Biochemist: The target is an HMA domain-containing protein, with this sequence: MIVGLFTFVAPKNTFAQKNQDFEKVNIRVQKMTCDGDMPTIKAELLKKEGIMDVTFTRRQRETSVFTIKYFKGVVSKSSIEKHIENTPGCNDKSQKPYRVVNEKTQK

The starting minibinder is: SVEEFKKELEKIVNKIVKILFRIAQRLILEVEELVKKYGLSDEEYDKLKDLIIEIYQILVNIVYDIYEAIIEEAKKLSN

Backbone model:
């Protein structure tokens, strides 16, 4: 029998769905030994598809918090974290010194 | 064929979406410089960025709606 008069109204443009899942994340990154480290990471992140905006805090005890606005249908948080850790060091491009703080490392 | 037309149009739409993304990304960077120059608060700046992102999402939806309308019309013309 005919169920109620509600028609299901869903987003009609499934091709745009990748660009609807906007998310903001804070990622703590260690080994910020000079002022050039944070801008280096920001510049590399902005080259990655799906990352719209990157800001960072002043470093404190070699740590900075990066706030990243991205579309999770295009790029994942884990991929962002890996890209940070694969960023060549500001002082020594042969090294990949940066480390994302993993909260799972509690004792 | 309509299917070939659809695939080529989809490639064009994807290029347009990438261009819109780069424009939004660039605009956010330019607004950052203006905020620094005129001393707007971090909260006001963050709201402006979110507005730019929202407008980008709207534009993307419009582009895909146009794509679907063109495909629907192409199907009618191929009958």
């Amino acid at each position: 029998m005919i169920v109620g008069l509600f028609t299901f109204v869903a987003p009609k443009n499934t091709f745009a769905q990748k660009n609807q899942d906007f998310e903001k994340v804070n990622i703590r990154v260690q080994k910020m030994t000079c002022d050039g480290d944070m801008p280096t990471i920001k510049a590399e992140l902005l080259k990655k598809e799906g990352i719209m905006d990157v800001t960072f805090t002043r470093r404190q005890r070699e740590t900075s918090v990066f706030t990243i606005k991205y579309f999770k249908g295009v790029v994942s948080k884990s991929s962002i974290e890996k890209h940070i850790e694969n960023t060549p060091g500001c002082n020594d491009k042969s090294q990949k010194p940066y480390r994302v703080v993993n909260e799972k490392t509690q004792k | 064929s309509v299917e070939e037309f659809k695939k080529e149009l989809e490639k064009i739409v994807n290029k347009i979406v990438k261009i819109l993304f780069r424009i939004a990304q660039r605009l956010i960077l330019e607004v950052e410089e203006l905020v620094k120059k005129y001393g707007l608060s971090d909260e006001e700046y963050d709201k402006l960025k979110d507005l730019i992102i929202e407008i980008y999402q709207i534009l993307v939806n419009i582009v895909y709606d146009i794509y679907e309308a063109i495909i629907e019309e192409a199907k009618k013309l191929s009958n």

Structural biologist: All structures and binding effects discussed here come from computation, not experiment.

Biochemist: What does Q57→E do in the binder's second helix?

Structural biologist: It is predicted to impair binding. Glutamine hydrogen-bonds to the backbone of target N19 and rests against target F71, whereas glutamate only grazes them. Binder Y56 also loses its bond to N19. The site probably prefers a neutral amide that can donate a hydrogen bond.

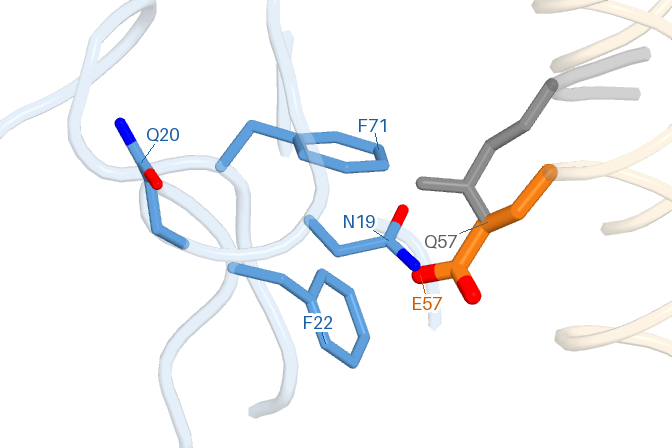
Q57→E, with the old side chain gray, the new one orange, and target N19, Q20, F22 and F71 blue. Each close-up shows one of several predicted models, with close polar atoms joined by dashes; a bond that most other predictions lack is treated as absent in the text.

Biochemist: And next door, Y56→K?

Structural biologist: Predicted binding is severely impaired. Tyrosine hydrogen-bonds to target N19 and lies against target M52 and F71, a greasy surface likely ill suited to a charge. The variant cannot be placed reliably, so lysine's contacts are unknown.

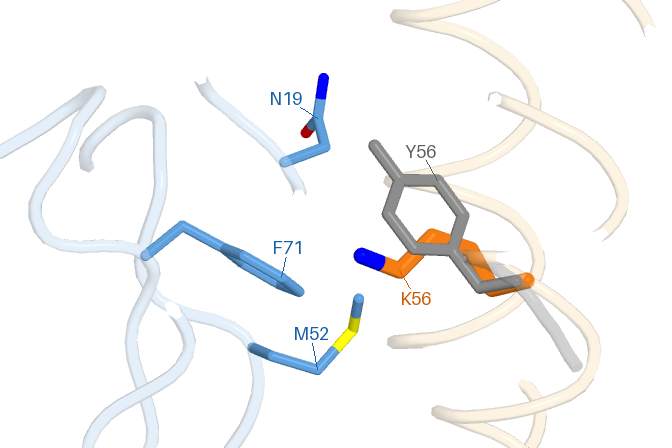
Y56→K, overlaid on the earlier pose, with target N19, M52 and F71.

Biochemist: What about R22→F in the first helix?

Structural biologist: Binding is expected to stay about the same. Arginine only brushes target L46 and K47, and phenylalanine finds no lasting partner.

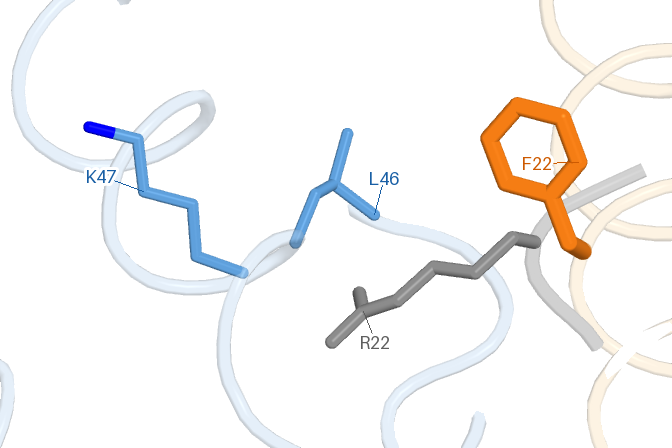
R22→F beside target L46 and K47.

Biochemist: Further along that helix, E32→L?

Structural biologist: That substitution is predicted to impair binding greatly. It removes a salt bridge to target K42, and no dependable binding arrangement emerges. Leucine may be a poor neighbor for that charged patch.

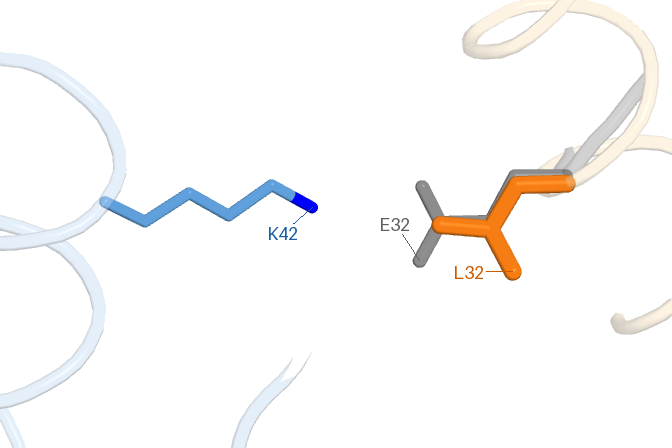
E32→L, overlaid on the earlier pose, with target K42.

Biochemist: How does K49→H fare in the second helix?

Structural biologist: It impairs modelled binding. Lysine forms a salt bridge with target D53, although it sits near the positive target K69. Histidine offers D53 only a hydrogen bond, and binder E32 now lies close to that same acid. The new bond apparently does not compensate, and the starting design remains the incumbent.

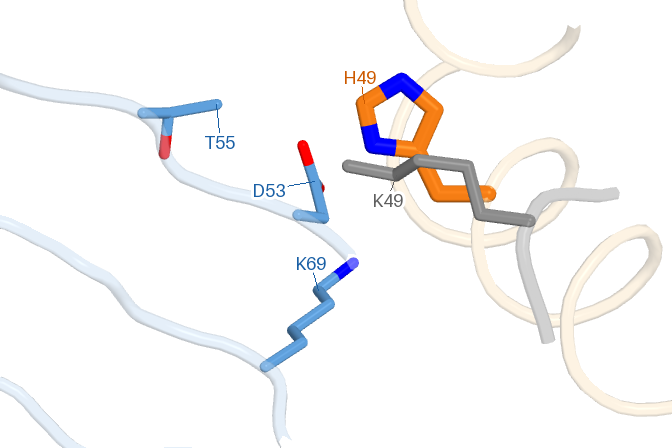
K49→H among target D53, T55 and K69.

Biochemist: And N61→V, on the same helix?

Structural biologist: This variant is predicted to improve binding and becomes the incumbent. Asparagine hardly reaches target A16 and Q20, while valine settles against P11 in a target loop, plausibly a better nonpolar match. Binder Q25 also gains contact with target M52, and binder Q57 bonds to the backbone of target Q20.

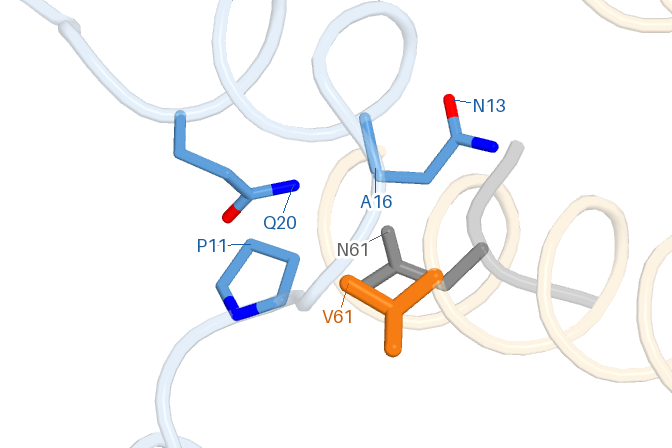
N61→V with target P11, N13, A16 and Q20.

Biochemist: What happens with V60→F beside it?

Structural biologist: Computed binding is sharply impaired. Valine sits against target N19, but phenylalanine meets target Q20 instead. Binder Q25 loses its contact with target M52, and binder Y64 with target N13, suggesting the ring is too bulky for this spot.

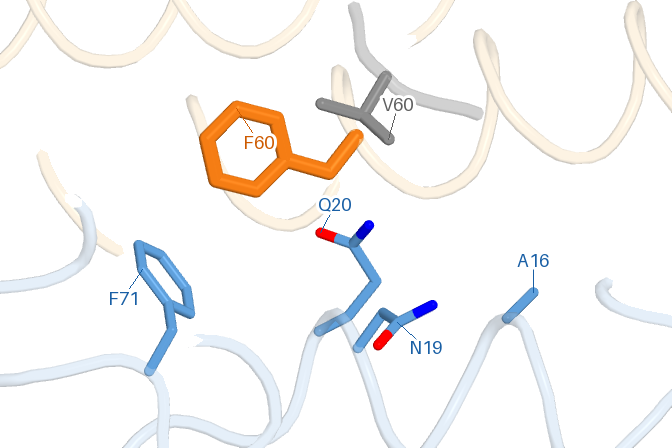
V60→F with target A16, N19, Q20 and F71.

Biochemist: What about V17→I and L51→F together, one on each helix?

Structural biologist: Predicted binding hardly changes, so neither is kept. Binder V17 skims target N19, while isoleucine reaches target F15. Binder position 51 goes from grazing target M1 to no stable contact. The salt bridge from binder E32 to target K42 also disappears, so its loss alone may not explain E32→L.

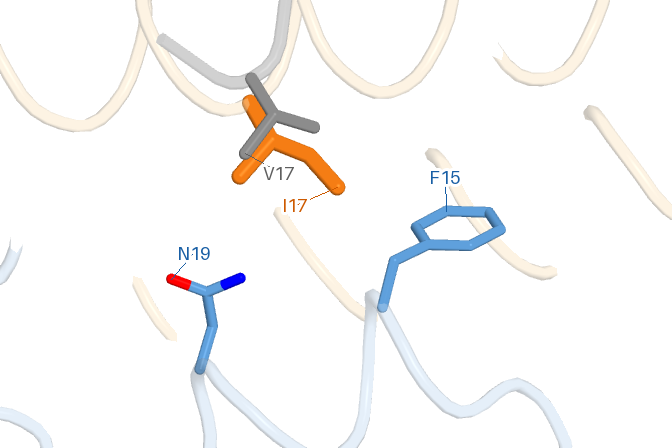
V17→I near target F15 and N19.

Biochemist: And E54→I in the second helix?

Structural biologist: No real change in binding is predicted. Glutamate scarcely meets target V3, and isoleucine has no consistent partner.

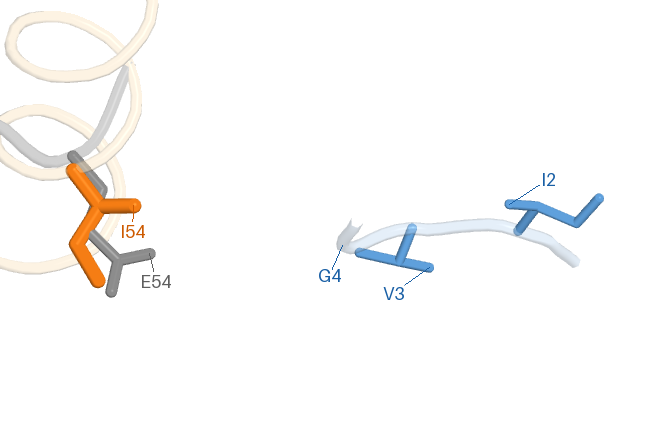
E54→I near target I2, V3 and G4.

Biochemist: What comes of pairing Y45→H with Y64→F, at opposite ends of that helix?

Structural biologist: Together they are predicted to improve binding, and both enter the incumbent. Neither residue at binder position 45 makes a steady contact. At binder position 64, tyrosine lies against target N13, F15 and A16, and phenylalanine against target A16, Q17 and K18.

The binder shifts, so its N14 bonds to the backbone of target F15 and A16, and its K18 meets F15. Meanwhile binder F21 leaves target F71, and binder D46 loses its salt bridge to target K69, from which binder K49 also moves away. Neither substitution can be credited alone.

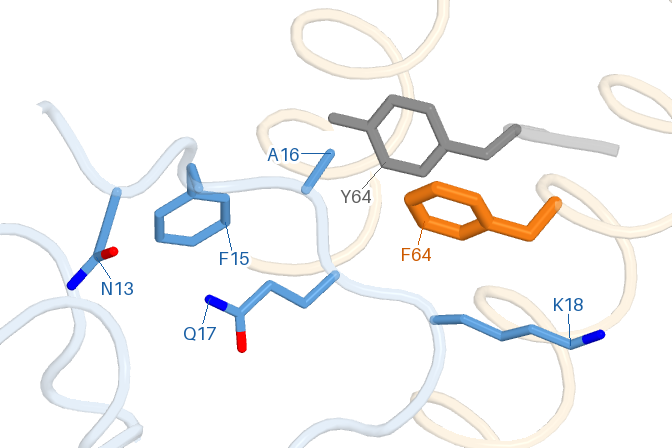
Y64→F with target N13, F15, A16, Q17 and K18.

Biochemist: Back at binder position 49, what does K49→S do?

Structural biologist: It improves predicted binding and is carried forward. Serine trades the salt bridge with target D53 for hydrogen bonds to both target D53 and K69. Binder H45 now bonds to D53 too, binder F21 regains target F71, and binder L29 meets target L46, though contacts with target F15 are lost. A small hydroxyl that both donates and accepts seems to suit this pair of opposite charges, of which histidine at 49 engages only one.

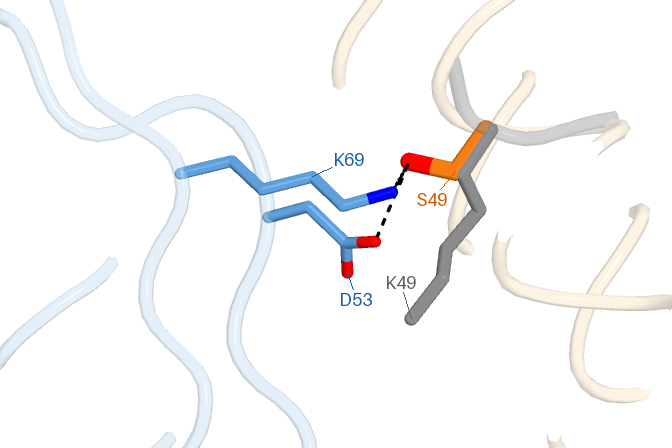
K49→S, with the old binder overlaid on the new pose, beside target D53 and K69.

Biochemist: How about Q25→R in the first helix?

Structural biologist: Modelled binding is essentially unchanged, so glutamine stays. Both residues bond to the backbone of target L46 and I51 and lean on target L46 and M52. Arginine adds a bond to the backbone of target K48, without evident benefit.

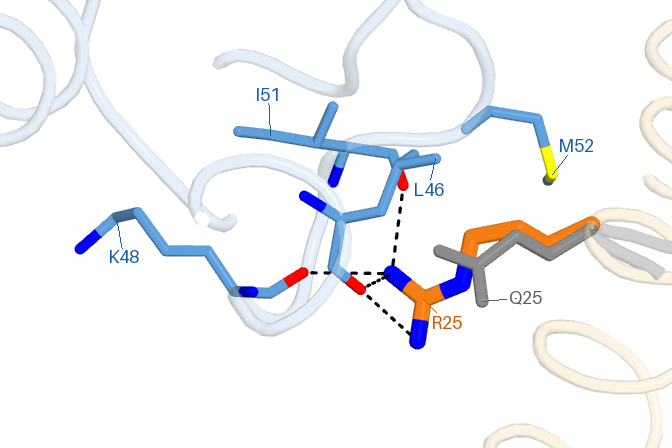
Q25→R with target L46, K48, I51 and M52.

Biochemist: And F64→W?

Structural biologist: Binding is expected to be similar, and the incumbent stands. Its phenylalanine now rests on target F15 and A16, and tryptophan covers these plus target N13. This loop appears to accommodate either ring.

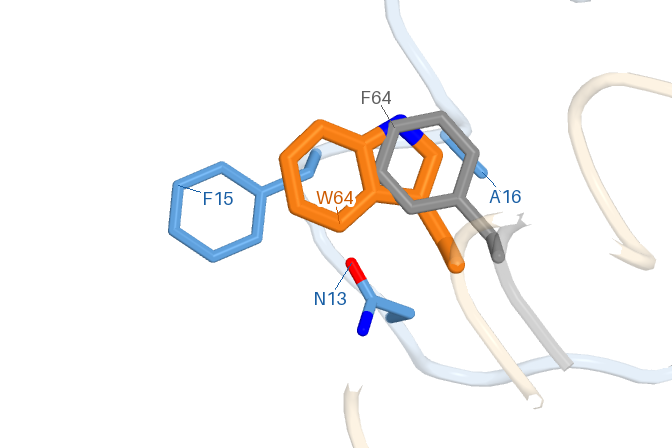
F64→W with target N13, F15 and A16.

Biochemist: What does S49→E do?

Structural biologist: It is predicted to impair binding severely. Glutamate gains a salt bridge with target K69 but brings its negative charge beside target D53, replacing serine's hydrogen bonds to both. Binder H45 loses its bond to D53, binder D46 its backbone bond to K69, and binder L29 its contact with target L46. Repulsion and extra bulk probably outweigh the new pairing.

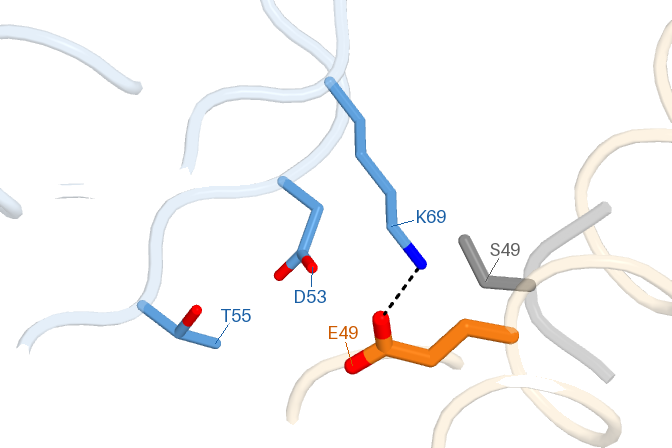
S49→E among target D53, T55 and K69.

Biochemist: And E68→D, further along the second helix?

Structural biologist: Computed binding stays about level. Glutamate has no lasting target contact, and aspartate merely brushes target K18.

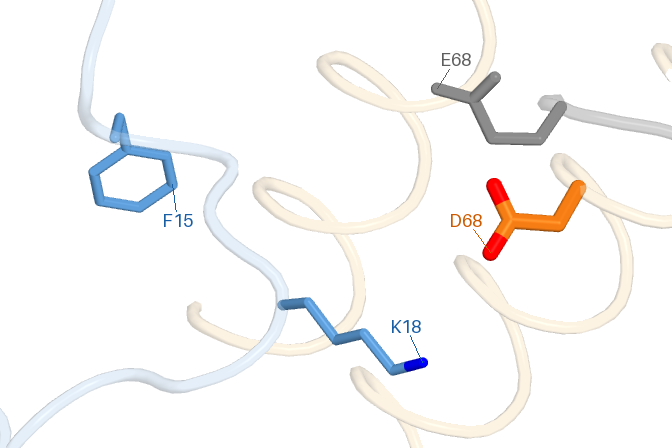
E68→D near target F15 and K18.

Biochemist: What about K18→N in the binder's first helix?

Structural biologist: It leaves predicted binding much as it is. Lysine only grazes target E49, so little seems lost when asparagine makes no regular contact.

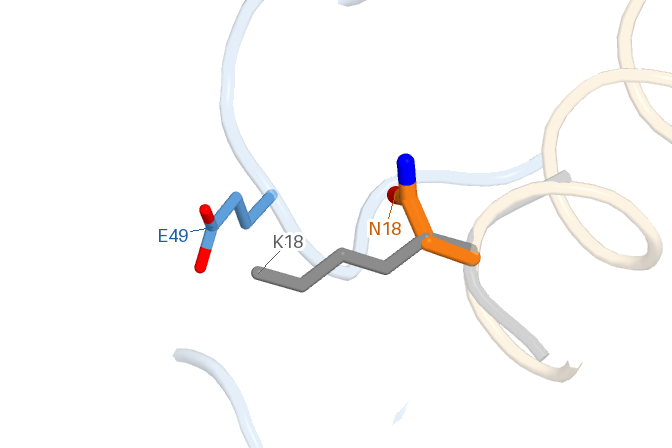
K18→N near target E49.

Biochemist: How do N14→Q and D42→P fare together?

Structural biologist: The pair makes little difference to expected binding and is not kept. In the incumbent, binder N14 no longer has a steady partner, while glutamine reaches target F15. Binder position 42, early in the second helix, makes no stable contact either way.

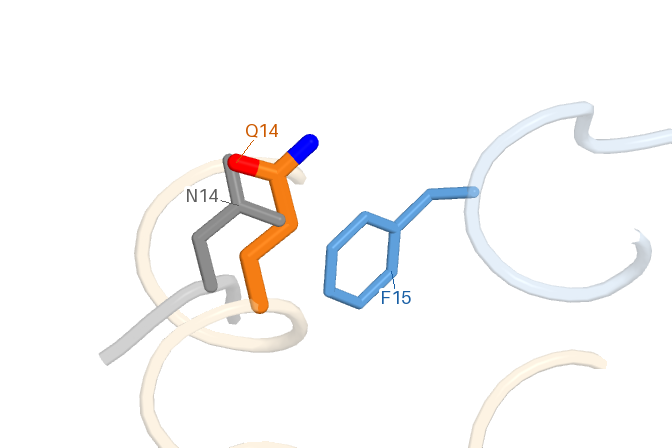
N14→Q beside target F15.

Biochemist: And V60→S?

Structural biologist: Binding is predicted to hold steady, so valine stays. Serine exchanges contact with target N19 for a hydrogen bond to target Q20. Taken with V60→F, this suggests that size matters more than polarity here.

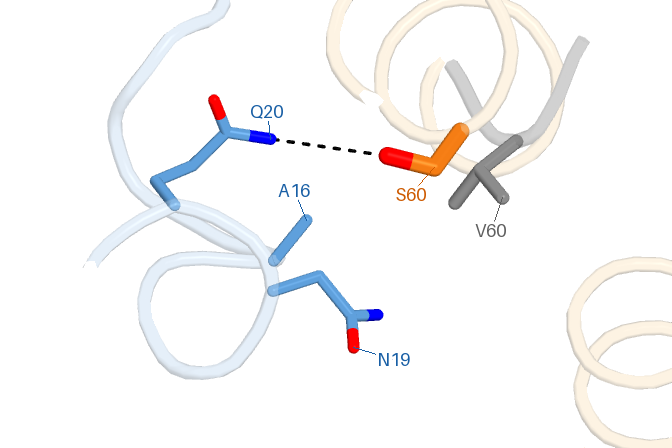
V60→S with target A16, N19 and Q20.

Biochemist: Which design comes out best overall?

Structural biologist: The one carrying Y45→H, K49→S, N61→V and Y64→F, which has a confidently modelled interface and is predicted to bind far better than the start: SVEEFKKELEKIVNKIVKILFRIAQRLILEVEELVKKYGLSDEEHDKLSDLIIEIYQILVVIVFDIYEAIIEEAKKLSN

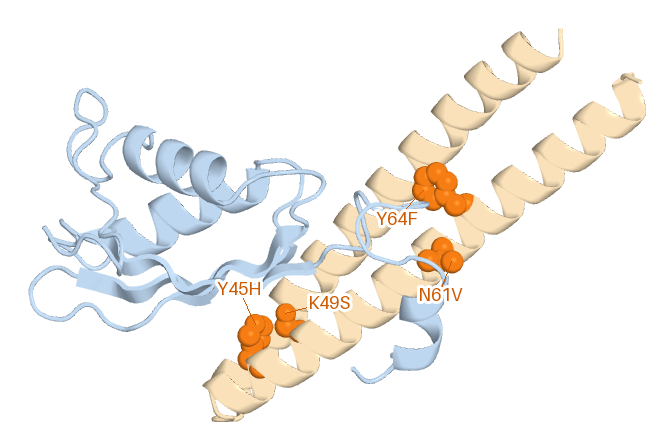
The final complex, with the target pale blue, the binder pale orange, and side chains that differ from the start as orange spheres.

Biochemist: So what does this target want from a binder?

Structural biologist: The predictions favor nonpolar cover over the target's strand residues M52 and F71, supplied by binder F21, A24, I28, I53 and the aromatic Y56. Around that core, they favor hydrogen-bond donors at binder positions 25 and 57 to engage the target's backbone. Acidic binder residues meet the target's lysines, with E32 facing K42, and D46 and D50 facing K24 and K69.

Binder position 49 does best with a small hydroxyl linking target D53 and K69, supported by binder H45. Along the target loop from P11 to Q20, the favored binder has a small residue at 60, a nonpolar one at 61 and an aromatic ring at 64.

The predictions argue against lysine at binder position 56, glutamate at 49 or 57, histidine at 49, leucine at 32 and a bulky ring at 60. Marginal binder positions such as 18, 22, 54 and 68 appear indifferent to the substitutions tried.